# Mutating a minibinder against a plant yippee-like protein

The starting design is a helical minibinder of 76 residues, and its target is a yippee-like protein from green plants. All structures and binding effects described here come from modelling, and none has been measured experimentally.

Target: MGRPFYEWLEGRCYACKMCHCNLASATELVSRQFHSKHGRAYLFNTAVNLSSGPREERMMTTGLHVVCDVYCSKCMWPVGWKYELAYEKSQKYKEGKVILERACVVDINTASSSSDDDEMQDQIGQEGAETDSDDY

Starting design: MPKIDPSEFTKEEQEAILLILEEILKHGGLNDGVPLYGVTVEAHKAFKKVVKKLKLKDLEIIRKDFEYLKKIFKNQ

Predicted complex (target, then binder):
């Protein structure tokens, strides 16, 4: 049974900062406009190689949600959370999606090893055009 | 004159409204990873009423009305 095989991701992806296990493809990135108490967070449609903690209700600026913390399956380092339920109708687009905290991941390009794709240094362009809506 | 009547909110609700707005302004966007400890569902509903009444749609409006709300909640 529990063979330790982890899914491989091609191209640009985000990996666990501690052990470099691949966690999400850059093509699944939905938004960089999220935050945690540790800084920025990225919302993904889906992610791989994660283990989930227990479900809990958590009040957030956008309202009450049920989430579970997620951990890298390889090293068990905490890397973010998954939205299980959003009580606000306007927030239901998050259900089933995964947050990976920027502080817990590194940007890896499996086809090239350039970390110069420093995704944060020209974030000076302002977003706000997408779902940072405050429809609470 | 005031768009918001502070007497419609308990002190706890007033504090939650300001806390939530401050967190939004501090991070400049969606803040779903920042837990709001001590904020009840009822207090968050009060915040939503303020959002609706003041039509808080973007950060510039929120910044202006945060100062307004601080003033009226302080001066009651």
């Amino acid at each position: 049974m529990g063979r330790p095989f982890y899914e491989w991701l091609e191209g640009r992806c985000y990996a666990c900062k501690m052990c470099h296990c691949n966690l999400a493809s850059a093509t699944e990135l939905v938004s960089r406009q999220f935050h945690s108490k540790h800084g920025r967070a990225y919302l993904f449609n889906t992610a791989v190689n994660l283990s989930s903690g227990p479900r809990e209700e958590r009040m957030m600026t956008t309202g009450l949600h049920v989430v579970c913390d997620v951990y890298c399956s390889k090293c068990m380092w905490p890397v973010g959370w998954k939205y299980e339920l959003a009580y606000e109708k306007s927030q239901k687009y998050k259900e089933g999606k995964v947050i990976l905290e920027r502080a817990c991941v590194v940007d890896i390009n499996t086809a090239s090893s350039s970390s110069d794709d420093d995704e944060m240094q020209d974030q000076i362009g302002q977003e706000g055009a997408e779902t940072d809506s405050d429809d609470y | 004159m005031p768009k918001i009547d502070p007497s419609e909110f308990t002190k706890e609700e007033q504090e939650a409204i300001l806390l939530i707005l401050e967190e939004i302004l501090k991070h400049g966007g969606l803040n779903d990873g920042v837990p709001l400890y001590g904020v009840t569902v009822e207090a968050h509903k009060a915040f939503k009423k303020v959002v609706k009444k003041l039509k808080l749609k973007d950060l510039e409006i929120i910044r202006k009305d945060f100062e307004y709300l601080k003033k009226i909640f302080k001066n009651q």

The binder lays a loop between two target segments, one around H35 and the other running from M59 to G63. Within that loop, L30 and L36 pair backbone to backbone with target H35 and M59, respectively, while D32 forms a salt bridge with target K94. From the binder's helices, I20 and I24 rest on target T61, H44 hydrogen-bonds to the neighbouring target backbone, and K48 pairs with target E88.

Each step mutates the working design, the best binder so far, and is compared with it. Mutations carry forward only where stated.

## Step 1: G28A and V34G

Both positions lie in the binder's loop. G28 has no lasting target contact, and V34 only grazes target S36, K37 and M59.

Predicted affinity increases, and this becomes the working design. Neither new residue makes a substantial contact, but binder H27 gains a hydrogen bond to target H35, and L30 settles against target Q33 and H35. Removing the branched valine may help the loop fit, though A28 could also contribute.

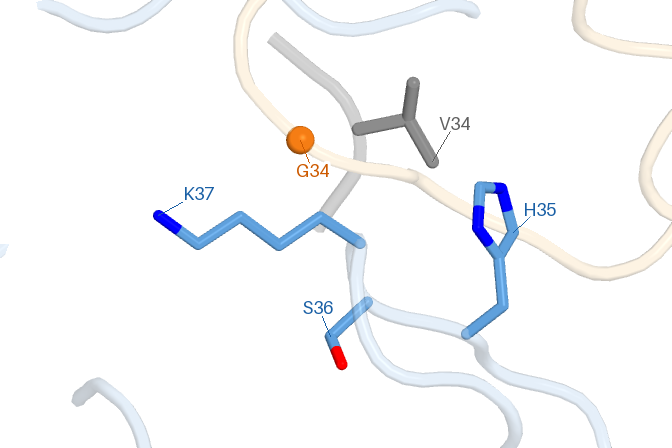
V34G near target H35, S36 and K37, with the old side chain in gray, the new in orange and target residues in blue. These views use one predicted model apiece and draw its polar contacts as dashes; a bond that most other predictions lack is treated as absent in the text.

## Step 2: D32R and K48Y

Binder D32 hydrogen-bonds to target T62 and Y83 and pairs with target K94. K48, in the second helix, pairs with target E88.

The mutations are predicted to weaken binding sharply, and no reliable complex emerges. Arginine would put a positive charge near a target lysine, while tyrosine cannot form the other salt bridge. Either could be responsible.

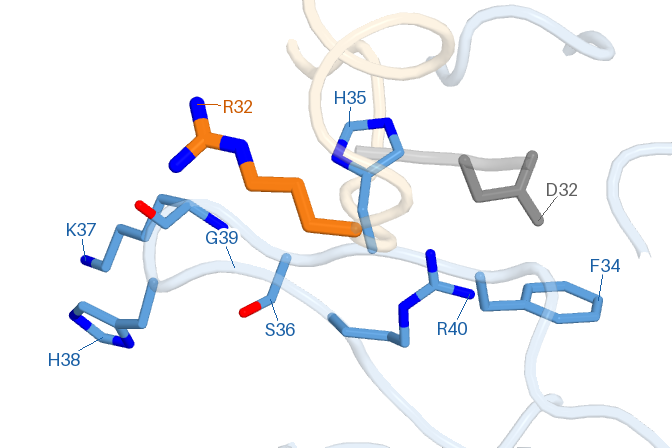
D32R overlaid on the earlier pose, near target F34, H35 and R40.

## Step 3: I20L, K48R and I62K

Binder I20 leans on target T61, K48 pairs with target E88, and I62, in the third helix, brushes target Y136.

Predicted affinity decreases steeply, leaving the binder's placement uncertain. The first two changes are conservative, while I62K charges a hydrophobic position and might disturb the helices' packing. The cause remains unresolved.

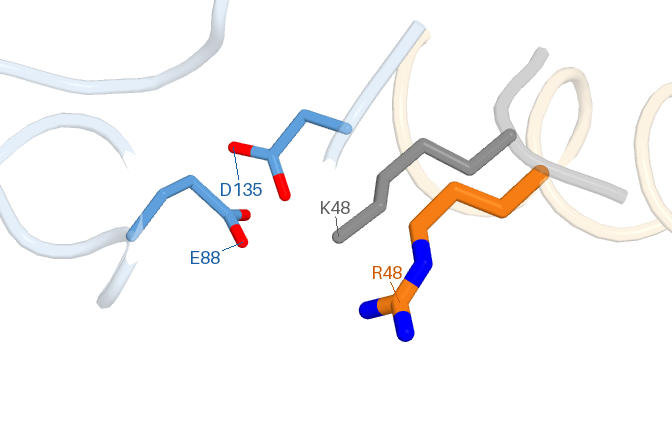
K48R overlaid on the earlier pose, with target E88 and D135.

## Step 4: H27F and L30F

In the loop, H27 hydrogen-bonds to target H35, and L30 nestles against target Q33, F34, H35 and R40.

This pair is predicted to weaken binding. F27 still lies against target H35 but cannot make the side-chain hydrogen bond, and F30 merely skims target T61 and T62. Binder N31 also loses its backbone pairing with target H35, suggesting that the phenyl rings unsettle the loop.

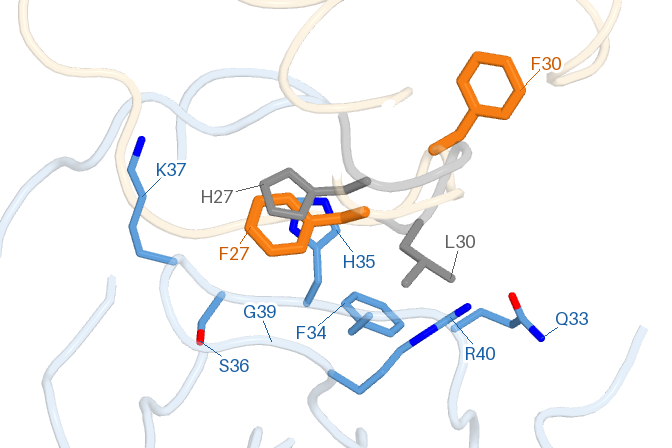
L30F and H27F near target Q33, F34, H35 and R40.

## Step 5: L36K and V51Y

Binder L36 pairs with the backbone of target M59 and covers target M59 through T61. V51, in the second helix, contacts target Y136.

A large decrease in predicted affinity follows, with no dependable docking. A charged lysine probably suits the methionine-rich surface poorly, although the bulkier Y51 may share the blame.

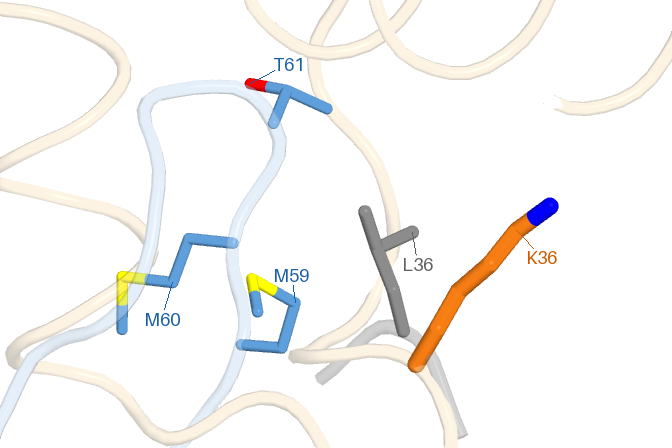
L36K overlaid on the earlier pose, beside target M59, M60 and T61.

## Step 6: A28G, G33D and I61N

Loop residue G33 makes a backbone hydrogen bond to target H35. Neither A28, which reverts here to glycine, nor I61 in the third helix touches the target consistently.

The mutations are predicted to strengthen binding and enter the working design. The binder shifts, and D33 takes over the salt bridge to target K94, hydrogen-bonds to target T61 and T62, and pairs with the backbone of target Q33 and H35. Binder D32 now engages target H35 and R40, while I20 leaves target T61. Giving each basic target residue its own aspartate plausibly explains the gain, although G33D is not tested alone.

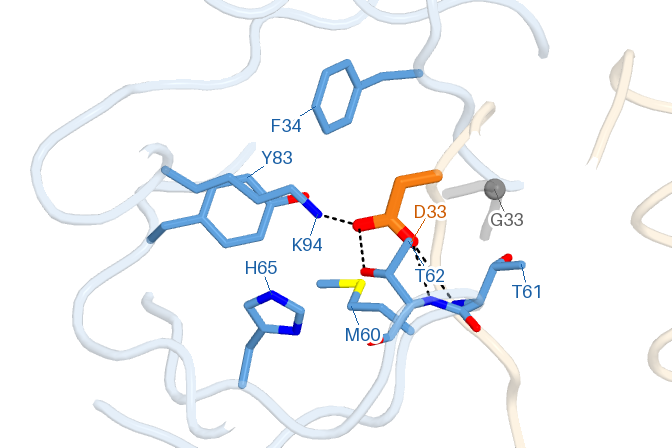
G33D among target F34, T61, T62 and K94, with the old binder overlaid on the new pose.

## Step 7: E23R and H44K

E23, in the first helix, scarcely reaches target H35. Binder H44 rests on target M59 and hydrogen-bonds to the backbone of target M60 and T61.

Predicted affinity decreases greatly, and the model finds no convincing arrangement. Flexible lysine may be unable to reproduce the histidine ring's fit, and the added positive charge could be unwelcome near the target's basic residues.

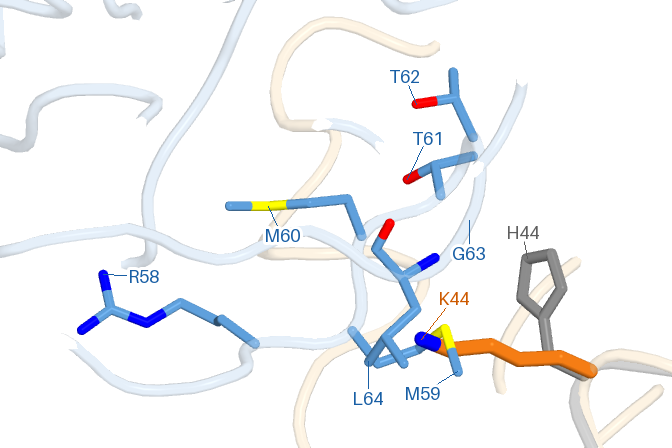
H44K overlaid on the earlier pose, along target M59 through G63.

## Step 8: P35I and L36Y

Loop residue P35 sits against target R58, M60 and W81, next to L36 and its backbone pairing with target M59.

The result is predicted to weaken binding severely. The binder moves, bringing I35 to target K37, while Y36 contacts target R58 and M60 without the backbone pairing. Losing proline's rigidity or enlarging the leucine may pull the loop out of register.

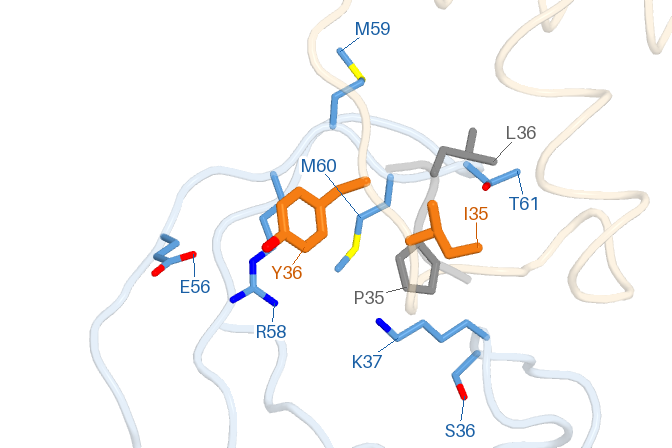
P35I and L36Y near target K37, R58, M59 and M60.

## Step 9: N31Y, D32V and G34L

Binder N31 grazes target Q33, D32 binds target H35 and R40, and G34 bonds to target T61 through its backbone.

Predicted affinity decreases by a wide margin. Y31 packs against target Q33, V32 gives up the salt bridge, and L34 keeps the backbone bonds while adding contact with target H35. The pose changes and binder D33 loses its backbone pairing, perhaps because the bulkier loop no longer seats properly.

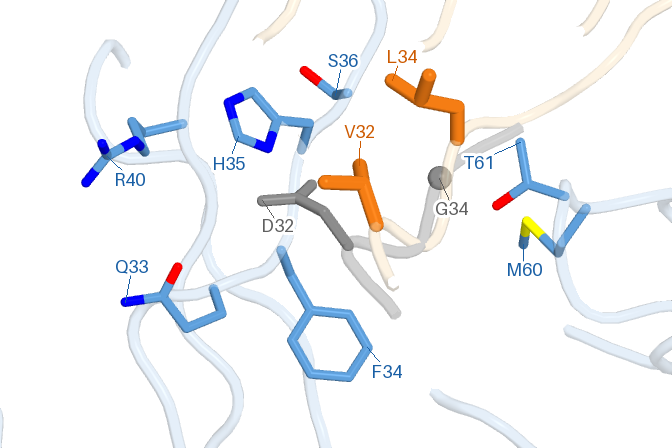
D32V and G34L near target H35, R40 and T61.

## Step 10: D33T and Y37F

Binder D33 links target H35, T61, T62 and K94, while Y37, further along the loop, leans on target K37.

These changes are predicted to weaken binding substantially. In a shifted pose, T33 only rests against target H35, F37 has no persistent contact, and binder D32 loses target R40. Threonine lacks aspartate's charge, making the lost polar network the likelier cause.

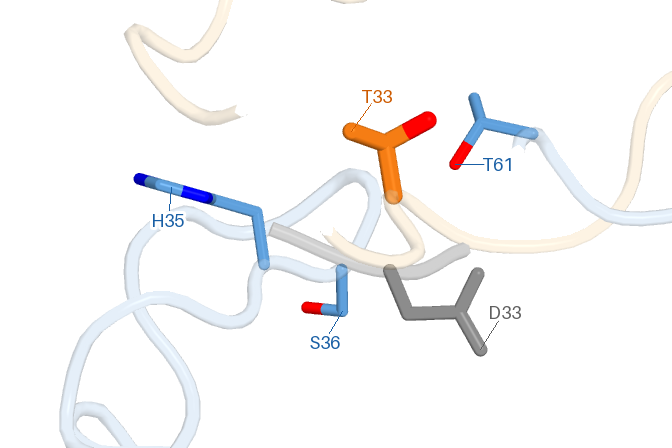
D33T near target H35, S36 and T61, with the old binder overlaid on the new pose.

## Step 11: I24V and D32L

Binder I24 contacts target T61, and D32 holds target H35 and R40 through polar bonds.

Predicted affinity is essentially unchanged, so the working design stays. The shorter V24 hardly reaches target T61, and L32 lies against target Q33 and R40. The salt bridge at position 32 appears dispensable here, possibly because leucine's packing compensates.

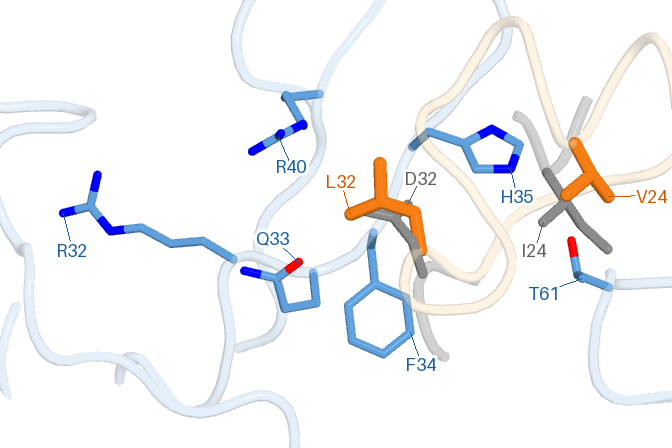
D32L and I24V near target Q33, R40 and T61.

## Step 12: P35T and T40S

Binder P35 contacts target R58, M60 and W81, whereas T40 just brushes target M59.

Predicted affinity decreases drastically, without a credible bound structure. As in step 8, the loop loses proline's backbone constraint, which may matter more than the methyl group removed at position 40.

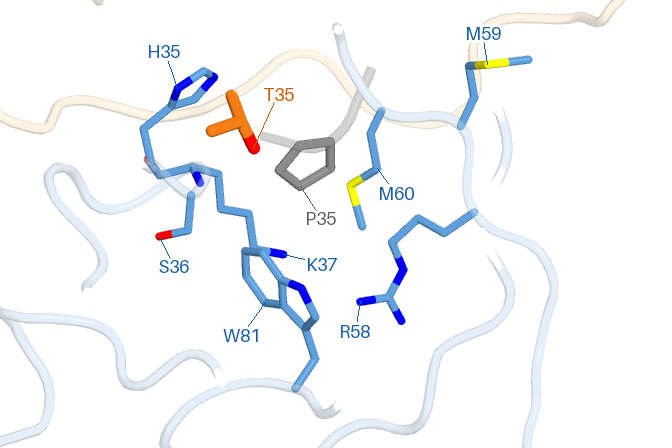
P35T overlaid on the earlier pose, near target R58, M60 and W81.

## Step 13: H27Q and D32Q

Binder H27 and D32 both touch target H35, and D32 also pairs with target R40.

The glutamines are predicted to weaken binding considerably. The binder shifts, and neither keeps a stable contact. Since leucine is tolerated at position 32, lost charge alone is an unlikely explanation, and lost packing at both sites may matter more.

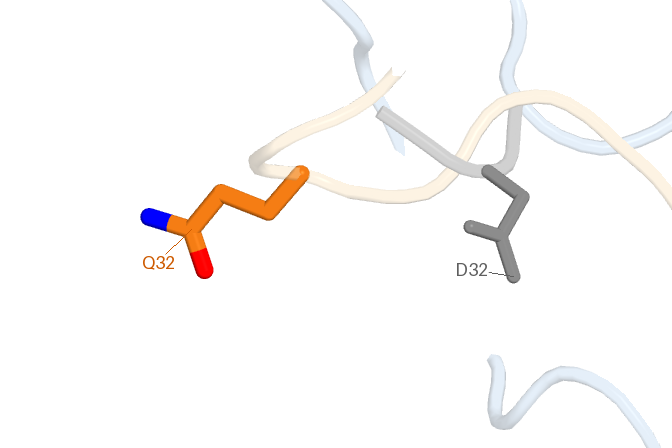
D32Q, with the old binder overlaid on the new pose and no target residue close enough to draw.

## Step 14: L59K and D65Y

Binder L59 and D65 lie in the third helix, and neither has a sustained contact with the target.

Predicted affinity increases, and both mutations join the working design. The new residues also stay clear of the target, while binder D32 trades packing on target Q33 for a hydrogen bond to the backbone of target F34. The contacts offer little explanation for the gain.

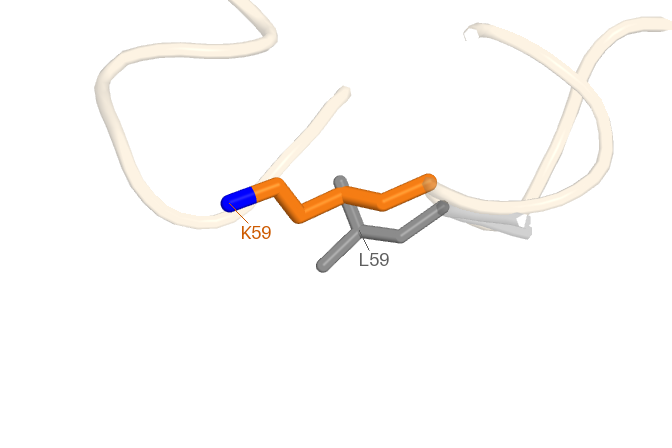
L59K, with no target residue close enough to draw.

## Step 15: L36F and F47L

Binder L36 covers target M59 through T61, and F47, in the second helix, lightly touches target T61.

The exchange is predicted to weaken binding heavily, and no trustworthy pose results. Both positions remain hydrophobic, so shape probably matters: the ring may fit poorly at position 36, or L47 may underfill the binder's core.

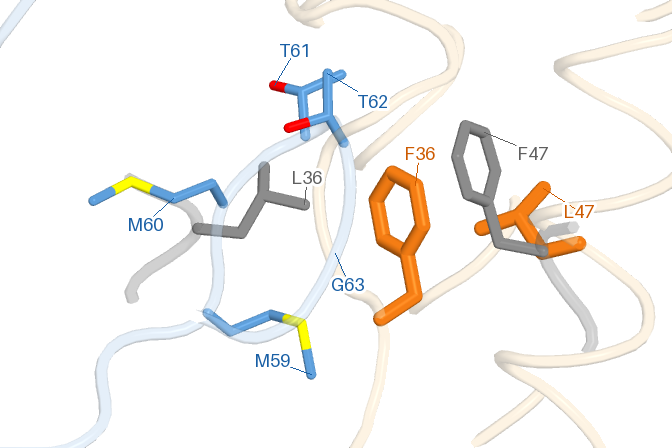
L36F and F47L overlaid on the earlier pose, along target M59 through G63.

## Step 16: H27R, D32G and H44F

Binder H27 touches target H35, and D32 binds target F34, H35 and R40. H44 contacts target M59 and G63 and hydrogen-bonds to the backbone between them.

There is a steep decrease in predicted affinity. R27 stays on target H35, but G32 makes only glancing contacts. F44 retains the packing without the hydrogen bonds, so polar attachments lost on both sides may account for the result.

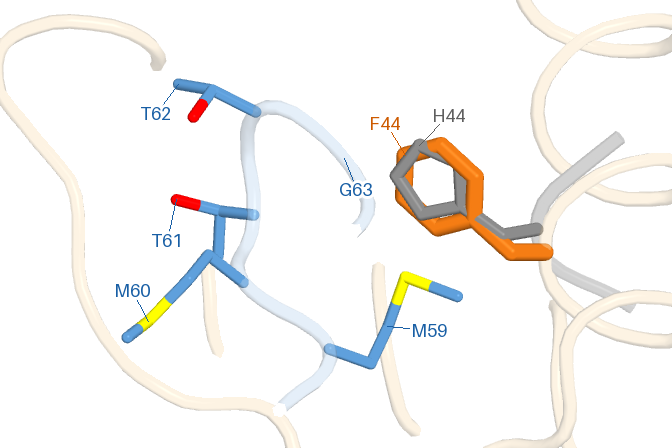
H44F beside target M59 through G63.

## Step 17: G34L and H44Q

Binder G34 and H44 both hydrogen-bond to target T61, and H44 also bonds to the backbone of target M60.

Together the mutations are predicted to weaken binding greatly. Q44 keeps the bond to target T61 but loses target M60 and G63. L34 presses against target H35 and S36, and binder D32 loses its salt bridge, hinting again that bulk at position 34 displaces the loop.

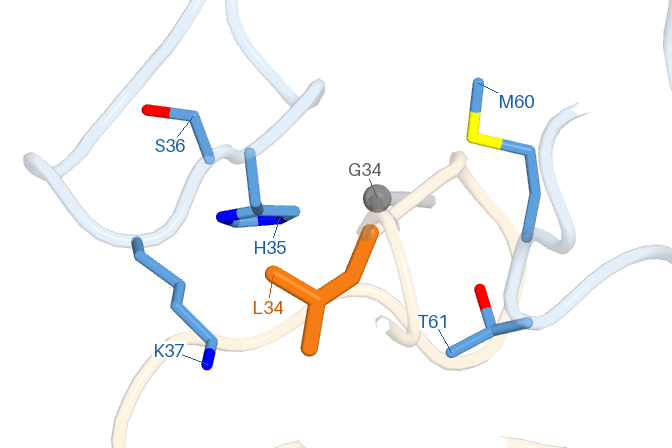
G34L near target H35, S36 and T61.

## Step 18: H44I and K48R

In the second helix, H44 bonds to the backbone of target M60 and T61, and K48 pairs with target E88.

Predicted affinity decreases sharply. R48 preserves the salt bridge and adds a hydrogen bond to the backbone of target T62, whereas I44 only contacts target M59. Isoleucine's nonpolar side chain is the more plausible culprit.

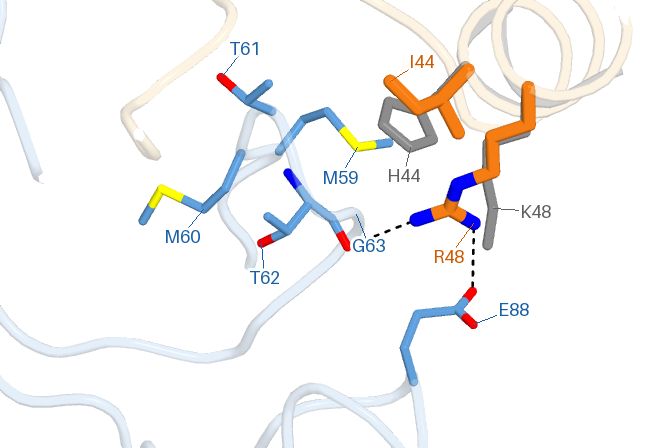
H44I and K48R near target M59, T61, T62 and E88.

## Step 19: D32V and H44I

Binder D32 makes polar bonds to target F34, H35 and R40, and H44 to target M60 and T61.

This combination is predicted to weaken binding severely. V32 packs against target Q33 through H35, and I44 against target M59, but their polar bonds disappear. Hydrophobic contact apparently cannot replace both sets together.

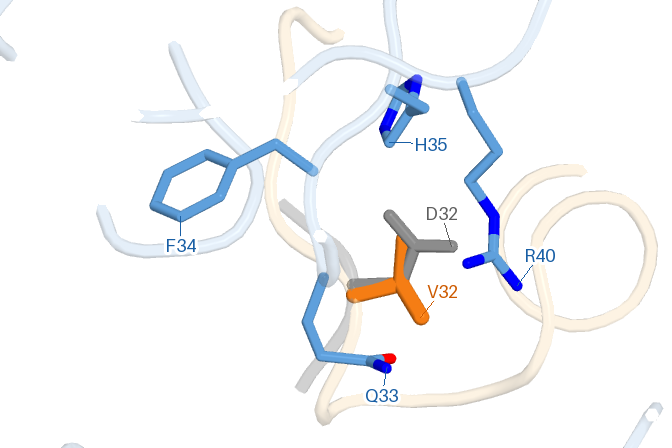
D32V near target Q33, F34, H35 and R40, with the old binder overlaid on the new pose.

## The final design and what the target asks of a binder

The best design comes from step 14 and carries G33D, V34G, L59K, I61N and D65Y. Its modelled interface is confident, and its predicted affinity is far above that of the starting design.

Final design: MPKIDPSEFTKEEQEAILLILEEILKHGGLNDDGPLYGVTVEAHKAFKKVVKKLKLKDKENIRKYFEYLKKIFKNQ

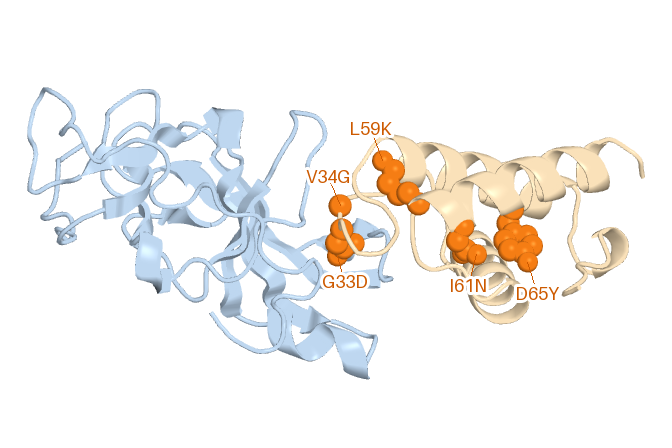
The final complex, with the target in pale blue, the binder in pale orange and side chains that differ from the start as orange spheres.

The predictions favor a closely fitted loop at binder positions 33 to 36: aspartate to reach target T62 and K94, glycine to lie against target T61, proline over target R58, M60 and W81, and leucine along target M59. They also favor histidine at position 44, which combines packing with hydrogen bonds to the target backbone, supported by H27 on target H35 and K48 opposite target E88. Position 32 accepts aspartate or leucine, and position 24 tolerates valine alongside the latter.

The modelled results argue against bulk at position 34, aromatic or charged residues at 36, and replacing D33, P35 or H44. Because every step changes several residues, these preferences remain inferences from combinations.